# Fitting an antibody Fv to the acidic helices of FliT

The site on the Desulfovibrionaceae flagellar protein FliT posed a problem of charge. Its largely helical surface mixed many carboxylates with a few basic and hydrophobic side chains. A binder had to replace the water around those groups with suitable partners without pressing like charges together. No binding was measured, and every structure and outcome here came from computational prediction.

Target sequence: MSQCMNLLAQALDAGERELECIASGEVDGIEEAAQERGRLIEEAWSLRETEQVSVDELLEKLQKLKSMQGKLSREARSLHSNLSEDISRMKKQGRRLAGYHKATKVTPLYSRFVSKQG

Starting Fv: VH: EVQLQESGPGLVKPSETLSLTCTVSGFSVTYFAVSWVRQPPGKGLEWLGVMFSDGNTNYNSVFKSRLTISKDNSKNQVSLKLSSVTAADTAVYYCARTFESSGRFAYWGQGTLVTVSS VL: DIVLTQSPDSLAVSLGERATINCRASESLTKDNINSLHWFQQKPGQPPKLLIYRASTRESGIPDRFSGSGSRTDFTLTISSLQAEDVAVYYCHQTFSSSQTFGGGTKVEIK

Backbone model:
Amino acid sequence: MSQCMNLLAQALDAGERELECIASGEVDGIEEAAQERGRLIEEAWSLRETEQVSVDELLEKLQKLKSMQGKLSREARSLHSNLSEDISRMKKQGRRLAGYHKATKVTPLYSRFVSKQG
Amino acid sequence: EVQLQESGPGLVKPSETLSLTCTVSGFSVTYFAVSWVRQPPGKGLEWLGVMFSDGNTNYNSVFKSRLTISKDNSKNQVSLKLSSVTAADTAVYYCARTFESSGRFAYWGQGTLVTVSS
Amino acid sequence: DIVLTQSPDSLAVSLGERATINCRASESLTKDNINSLHWFQQKPGQPPKLLIYRASTRESGIPDRFSGSGSRTDFTLTISSLQAEDVAVYYCHQTFSSSQTFGGGTKVEIK
Repeated sequence: MSQCMNLLAQALDAGERELECIASGEVDGIEEAAQERGRLIEEAWSLRETEQVSVDELLEKLQKLKSMQGKLSREARSLHSNLSEDISRMKKQGRRLAGYHKATKVTPLYSRFVSKQG
Repeated sequence: EVQLQESGPGLVKPSETLSLTCTVSGFSVTYFAVSWVRQPPGKGLEWLGVMFSDGNTNYNSVFKSRLTISKDNSKNQVSLKLSSVTAADTAVYYCARTFESSGRFAYWGQGTLVTVSS
Repeated sequence: DIVLTQSPDSLAVSLGERATINCRASESLTKDNINSLHWFQQKPGQPPKLLIYRASTRESGIPDRFSGSGSRTDFTLTISSLQAEDVAVYYCHQTFSSSQTFGGGTKVEIK
């Protein structure tokens, strides 16, 4: 039994929730899911050295997390582009739309773990 | 909002190919898997297969020789084909969005009845 | 394929009483403390509704009278206080294998 592998599976689940929120435009859910994903990856990484972890299984999970990061980045870029256009139109109308700005950020911890090719 | 809608002919002749399409909205088939499940009248649920976001598939081993699941990313559609049908293939056919990590079938279409009859 | 055997086939329970449904798998569904066993409710004329996933986690919006437990080959769905709207057929579902399967179903009725 591996707690590290269990936590990585939960991180993938959080990533899927994050992706769902981005695709549906549920802005508040994006940050919550992204923070949970990063927390789970960090915790899993800290347990890795104390457990006997199969290298093949670990690589499989990390490759899935990298693929998930790719999907999240593509959707966040698309949302950011749409938001930039909306903000430009609203500036011409004298208004600001602050809520969407946060939804396009990429969590630094997540990026470190998912960028595994090196 | 997540929606899945099954469509296709309600009547199929024996020995022909049953062909159904699942059209989805509120998410992309490039981000989430879509599964097919059927239920013969008065009987239990039968899992048929899954189309993963990356284009890979898994099939129920009993149906594998007759079953093809494919998708069209641009139309956001997943299709089911079942060849050489008999009366035993009469069922309500459902598609459902599947979380690839947890295996959850949280969102289902309403189902479509397909009758195999001469 | 992994066979899921549900028991009983049908169950009659008085309102407010406990209903217990069992699902036994022909192989262990547990790896890394993850149970790939899920529970669905289905009412006539409706698609299945997810209640519990990974053996014990309630899906969002599911009342807390529904709970799941078990591991490896033996799993239980419990309805702690049966309500009228809980009359349905209940299915267990495994996603441990690439060829997924459902149990045969358990019909729950009011006594």

H: and L: mark the antibody's heavy and light chains, and unprefixed residues belong to FliT. Numbering is sequential along each chain and follows no antibody scheme. Each mutant was built on and compared with the reference, the best design up to that point.

## H:Y107F/L:D32L

Benchmarked against the starting design, H:Y107F/L:D32L ranked far lower for predicted binding. No reliable pose emerged. H:Tyr107 in CDR-H3 had hydrogen-bonded to Glu20 through a hydroxyl that phenylalanine lacks. L:Asp32 in CDR-L1 had bonded to the Ser2 backbone and sat near the like-charged Glu57. Leucine removed that charge but offered no polar group, so either mutation could have been costly.

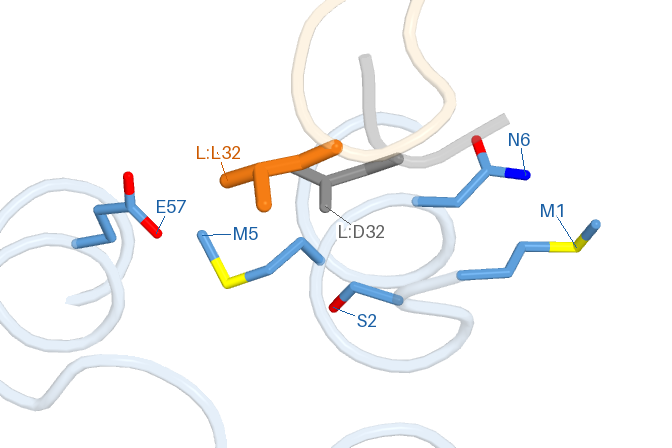
L:D32L near Ser2, Met5, Asn6 and Glu57, with the old side chain gray, the new one orange and target residues blue. Throughout, dashed lines are the polar contacts of just the one model drawn; the text counts only contacts that most of the models share.

## L:K31S/L:N33G

L:K31S/L:N33G appeared to hurt predicted binding severely, leaving the complex unresolved. In CDR-L1, L:Lys31 had formed a salt bridge with Glu57, and L:Asn33 had rested against Met1. Short, neutral serine could not reproduce the bridge, and glycine may have loosened the loop.

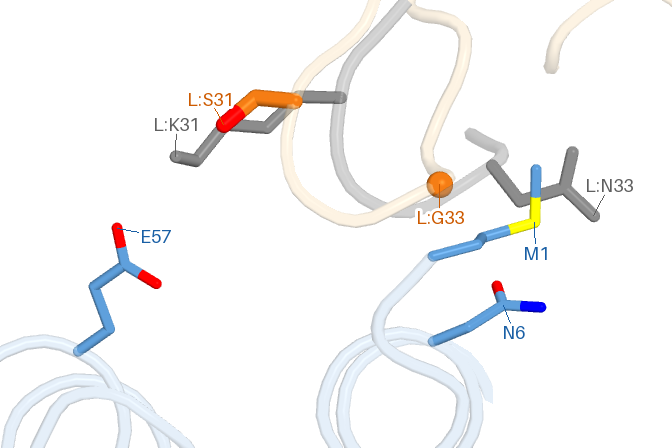
L:K31S/L:N33G with Met1, Asn6 and Glu57.

## H:N58D/L:K31D

With H:N58D/L:K31D in place, the modelled binder fell far short of the reference and had no dependable placement. H:Asn58 in CDR-H2 had made no lasting contact. The likelier cause was L:Asp31, which replaced the positive partner of Glu57 with another acid.

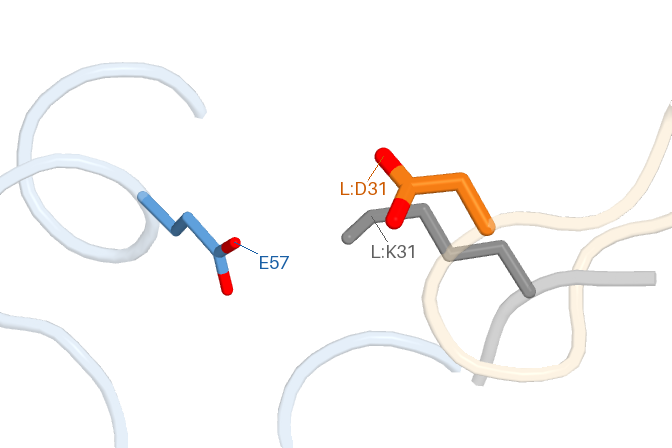
L:K31D beside Glu57.

## H:F99W/H:S101R

Against the reference, H:F99W/H:S101R ranked much lower in computed binding, and its pose was uncertain. In CDR-H3, H:Phe99 had lain across Glu16 and Glu20, while H:Ser101 touched Leu12 and hydrogen-bonded to Asp13 and, through its backbone, Glu16. Arginine suited these acids in charge, but the larger side chains may have crowded a close-fitting loop.

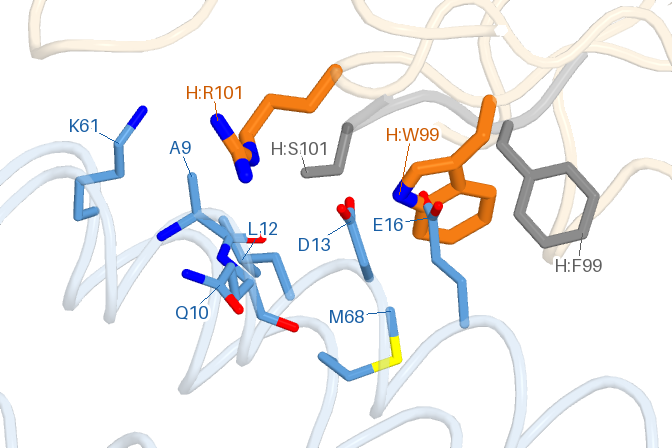
H:F99W/H:S101R overlaid on the reference pose, near Leu12, Asp13 and Glu16.

## H:F99H/L:D32H

H:F99H/L:D32H seemed to weaken predicted binding sharply, and no clear docking arrangement was found. Histidine offered a smaller, more polar ring over Glu16 and Glu20 than H:Phe99 had. It also removed the L:Asp32 charge near Glu57, but any benefit from that failed to rescue the pair.

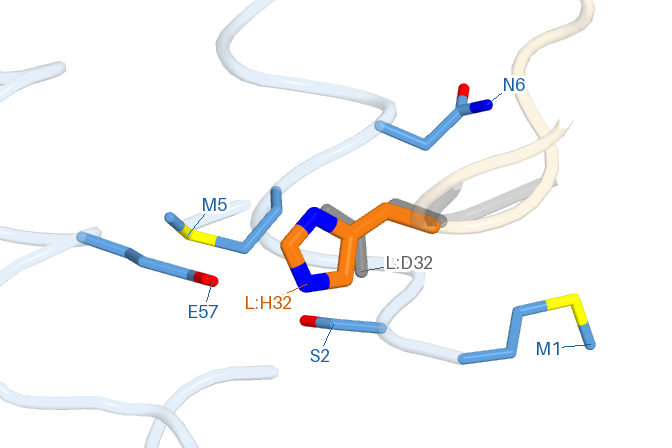
L:D32H overlaid on the reference pose, among Ser2, Met5, Asn6 and Glu57.

## H:Y31I/L:D32Y

Carrying H:Y31I/L:D32Y, the binder outperformed the reference in the prediction and replaced it. In CDR-H1, H:Ile31 gave up the tyrosine's hydrogen bond to Glu75 but still lay against Lys71 and Glu75. It added contact with Leu19 and a backbone hydrogen bond to Lys71.

L:Tyr32 lost the bond to the Ser2 backbone but packed against Ser2 and Met5 and kept the backbone bond to Asn6. It also hydrogen-bonded to Glu57, turning a likely repulsion into an attraction. Tyrosine's reach and hydroxyl may have supplied what leucine and histidine could not, although neither mutation was tested alone.

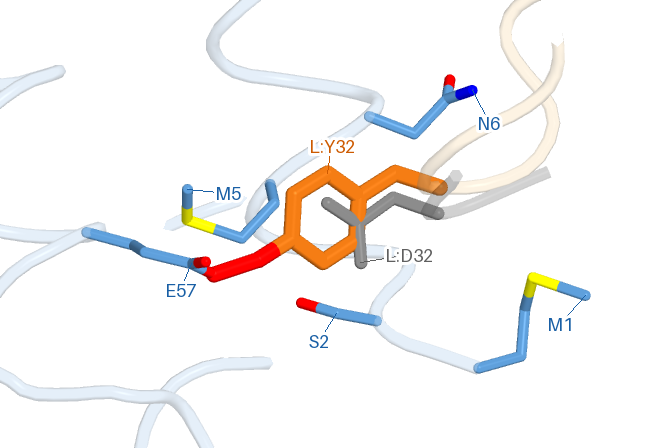
L:D32Y with Ser2, Met5, Asn6 and Glu57.

## H:F32Y/L:K31R

Compared with the new reference, H:F32Y/L:K31R ranked far lower for expected binding and lacked a trustworthy pose. Tyrosine added a hydroxyl where H:Phe32 in CDR-H1 had met the nonpolar Leu19. Arginine kept the charge facing Glu57 but changed its shape. The old contacts did not readily explain so large a loss from conservative mutations.

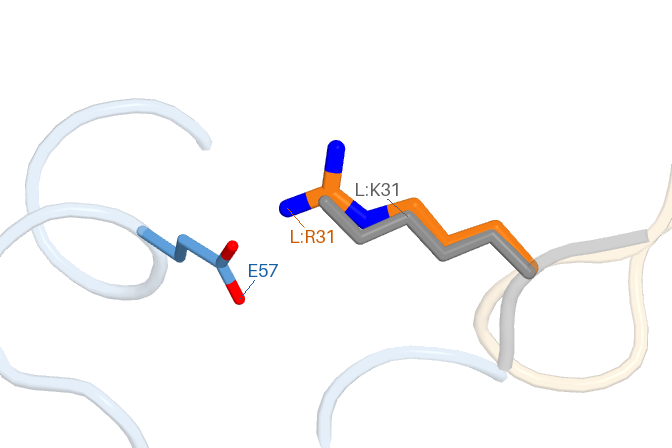
L:K31R overlaid on the reference pose beside Glu57.

## H:S101T/L:N33R

H:S101T/L:N33R looked highly damaging to predicted binding, with no settled complex. Threonine retained a hydroxyl, but its methyl may have crowded the space H:Ser101 occupied by Leu12 and Asp13. Arginine added length and charge where L:Asn33 had originally touched Met1.

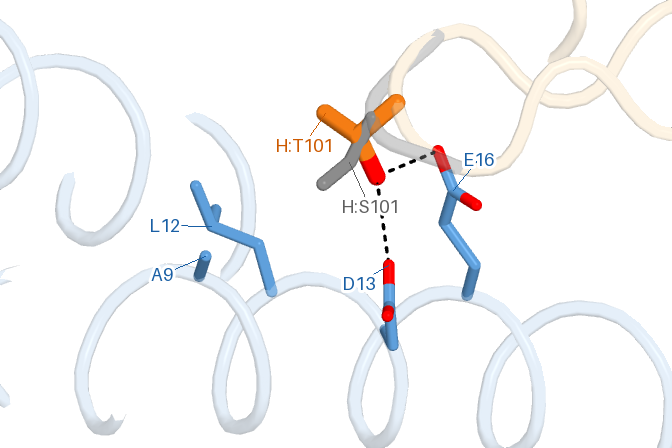
H:S101T among Ala9, Leu12, Asp13 and Glu16.

## H:S53V/H:F99Y

With H:S53V/H:F99Y, the binder underperformed the reference in predicted binding. H:Ser53 in CDR-H2 had hydrogen-bonded to Lys71, which valine only grazed. H:Tyr99 exchanged packing across Glu16 and Glu20 for a hydrogen bond to Glu20.

H:Phe32 gained contact with Glu20, and H:Ser101 packed against Asp13. However, Lys71 lost its backbone bond from H:Ile31 and the salt bridge that H:Glu100 made in the reference, and the H:Ser102 backbone released Glu16. The weakened network around Lys71 plausibly outweighed the gains.

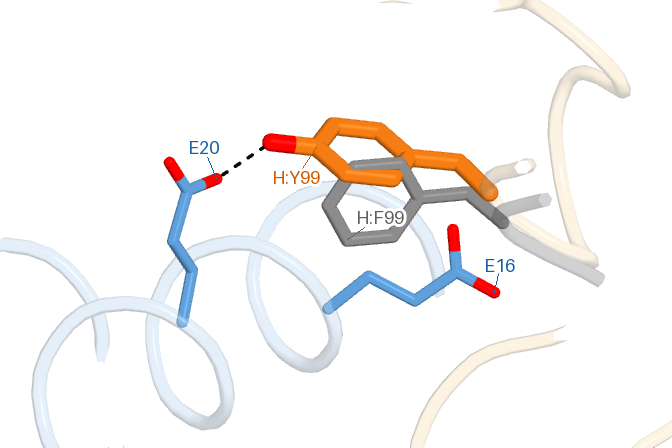
H:F99Y beside Glu16 and Glu20.

## H:F32P/H:E100L/L:R54K

Set against the reference, H:F32P/H:E100L/L:R54K ranked far lower for modelled binding and could not be placed reliably. Proline removed the ring resting on Leu19, and leucine removed the CDR-H3 acid paired with Lys71. Lysine preserved the charge with which L:Arg54 in CDR-L2 had bridged to Asp13, making the heavy-chain mutations the likelier causes.

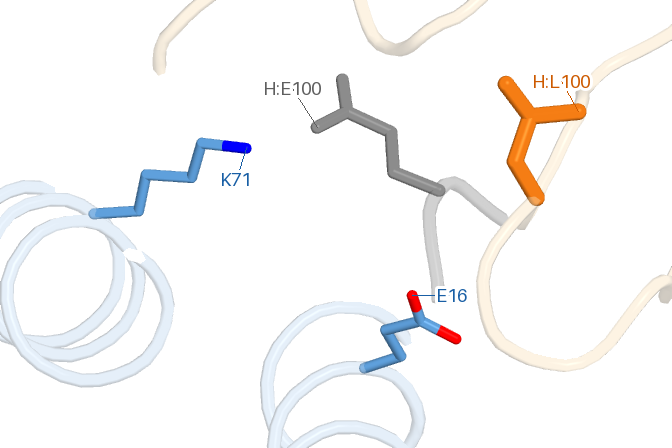
H:E100L overlaid on the reference pose, with Glu16 and Lys71.

## H:F99N/H:S101L/L:R54E

H:F99N/H:S101L/L:R54E appeared to impair predicted binding badly, and the interface was undefined. The mutations removed the ring covering Glu16 and Glu20, took away the serine hydroxyl beside Asp13, and turned that residue's salt-bridge partner into an acid. Any of these could have contributed.

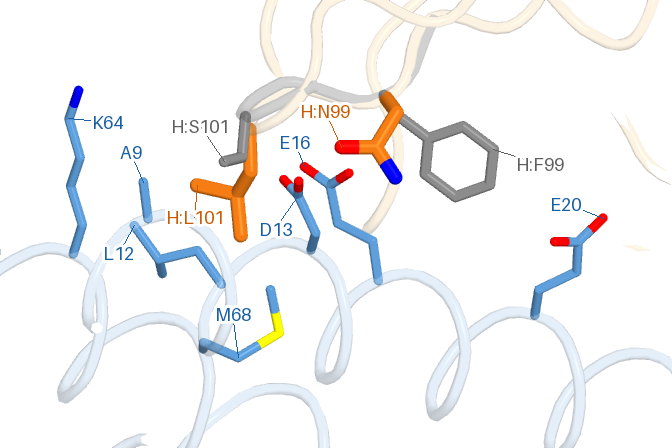
H:F99N/H:S101L overlaid on the reference pose, near Leu12, Asp13, Glu16 and Glu20.

## L:K31E/L:Y32N/L:E59Q

With L:K31E/L:Y32N/L:E59Q in place, the binder trailed the reference by a wide margin in the prediction. L:Glu31 put a like charge near Glu57 where the salt bridge had been. L:Asn32 kept contact with Ser2, Met5 and Asn6 and bonded to the Ser2 backbone, but no longer bonded to Glu57.

Position L:59 in CDR-L2 had no steady contact before or after, while L:Ile34 gained one with Ala9. Leaving Glu57 facing an acid instead of its former partners was the most plausible explanation.

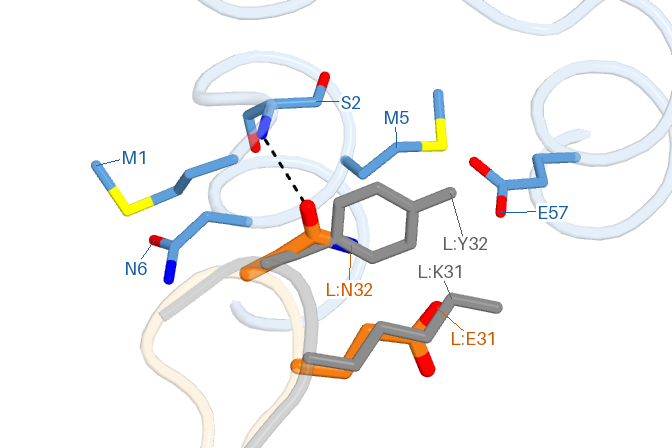
L:K31E/L:Y32N with Ser2, Met5, Asn6 and Glu57.

## H:R97H/H:S102K

Measured against the reference in the model, H:R97H/H:S102K ranked far lower for binding, with no convincing pose. Histidine, shorter and mostly neutral, was a poor substitute for the CDR-H3 arginine bridging to Glu20. Lysine offered a complementary charge but may have been too long where H:Ser102 had hydrogen-bonded to Glu16.

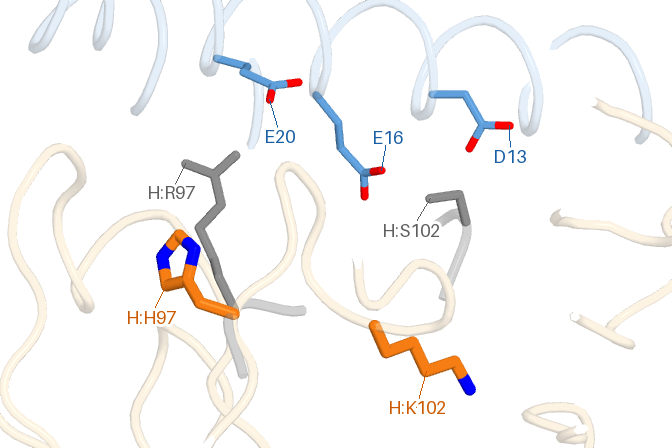
H:R97H/H:S102K overlaid on the reference pose, with Asp13, Glu16 and Glu20.

## H:T30I/H:F32R/H:R97S

H:T30I/H:F32R/H:R97S seemed strongly detrimental to predicted binding and yielded no firm pose. H:Thr30 in CDR-H1 had only brushed Lys71 and Arg74. More probably, the loss came from putting a charge at the Leu19 contact or from removing the Glu20 salt bridge.

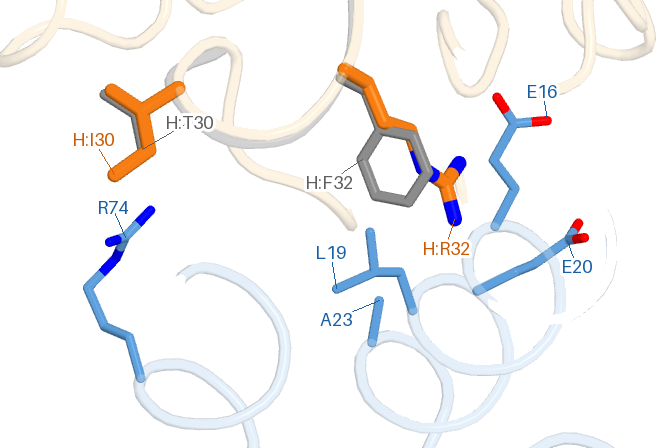
H:T30I/H:F32R overlaid on the reference pose, near Leu19, Glu20 and Arg74.

## H:A33G/H:A106G/L:S98N

Bearing H:A33G/H:A106G/L:S98N, the binder surpassed the reference in computed binding and was carried forward. These positions, in CDR-H1, CDR-H3 and CDR-L3 respectively, made no steady target contact before or after.

H:Ser101 gained packing against Asp13 and a further hydrogen bond to Glu16, while H:Ser102 lost its bonds to Glu16 and H:Tyr107 its bond to Glu20. The glycines may have let CDR-H3 resettle, but the contacts alone did not explain the improvement.

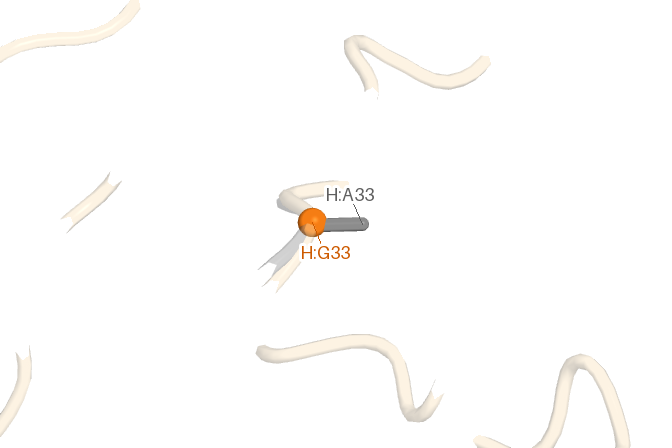
H:A33G, with no target residue close enough to be drawn.

## L:R54N/L:T95V

Benchmarked against that updated reference, L:R54N/L:T95V ranked higher for predicted binding and was kept. L:Asn54 gave up the Asp13 salt bridge and had no steady contact, and position L:95 in CDR-L3 had none as either threonine or valine.

H:Arg104 in CDR-H3 took over the bridge to Asp13, and H:Phe99 gained contact with Arg17. Removing one arginine may have made room for another, though the valine's contribution could not be separated.

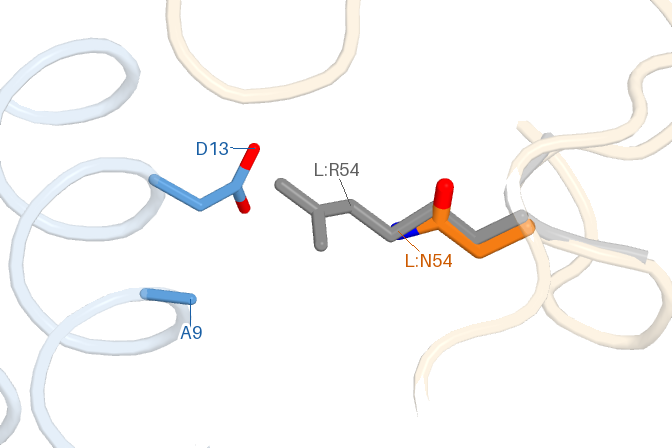
L:R54N near Ala9 and Asp13.

## The resulting design

The best design combined H:Y31I/H:A33G/H:A106G with L:D32Y/L:R54N/L:T95V/L:S98N. Its predicted binding was far better than that of the starting Fv, and its interface was modelled with confidence.

Final Fv: VH: EVQLQESGPGLVKPSETLSLTCTVSGFSVTIFGVSWVRQPPGKGLEWLGVMFSDGNTNYNSVFKSRLTISKDNSKNQVSLKLSSVTAADTAVYYCARTFESSGRFGYWGQGTLVTVSS VL: DIVLTQSPDSLAVSLGERATINCRASESLTKYNINSLHWFQQKPGQPPKLLIYNASTRESGIPDRFSGSGSRTDFTLTISSLQAEDVAVYYCHQVFSNSQTFGGGTKVEIK

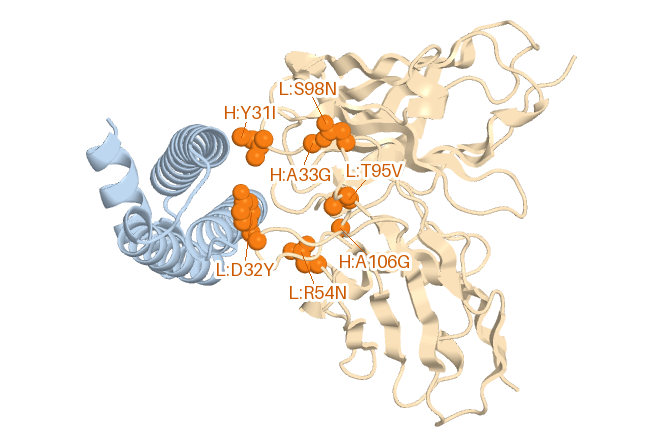
The final complex, with FliT pale blue, the Fv pale orange and side chains that differ from the start as orange spheres.

## What the predictions favored at this site

The predictions favored well-placed partners for the target's charges: H:Arg97 for Glu20, H:Arg104 for Asp13, and both L:Lys31 and the L:Tyr32 hydroxyl for Glu57. Lys71 was held by the acid H:Glu100, the H:Ser53 hydroxyl and the H:Ile31 backbone. L:Arg54 was dispensable when H:Arg104 replaced its bridge, although H:Arg104 also lay near the like-charged Arg17.

Nonpolar side chains provided the packing, with H:Ile31 and H:Phe32 on Leu19, H:Phe99 across Glu16, Arg17 and Glu20, and L:Tyr32 and L:Ile34 near the target's N-terminus. Small, polar H:Ser101 suited the space by Leu12, Asp13 and Glu16.

The models argued against acids near Glu57, larger residues at H:101, and replacing H:Phe32, H:Arg97, H:Phe99 or L:Lys31, even conservatively. Every mutant carried several mutations, so these preferences remained inferences from combinations.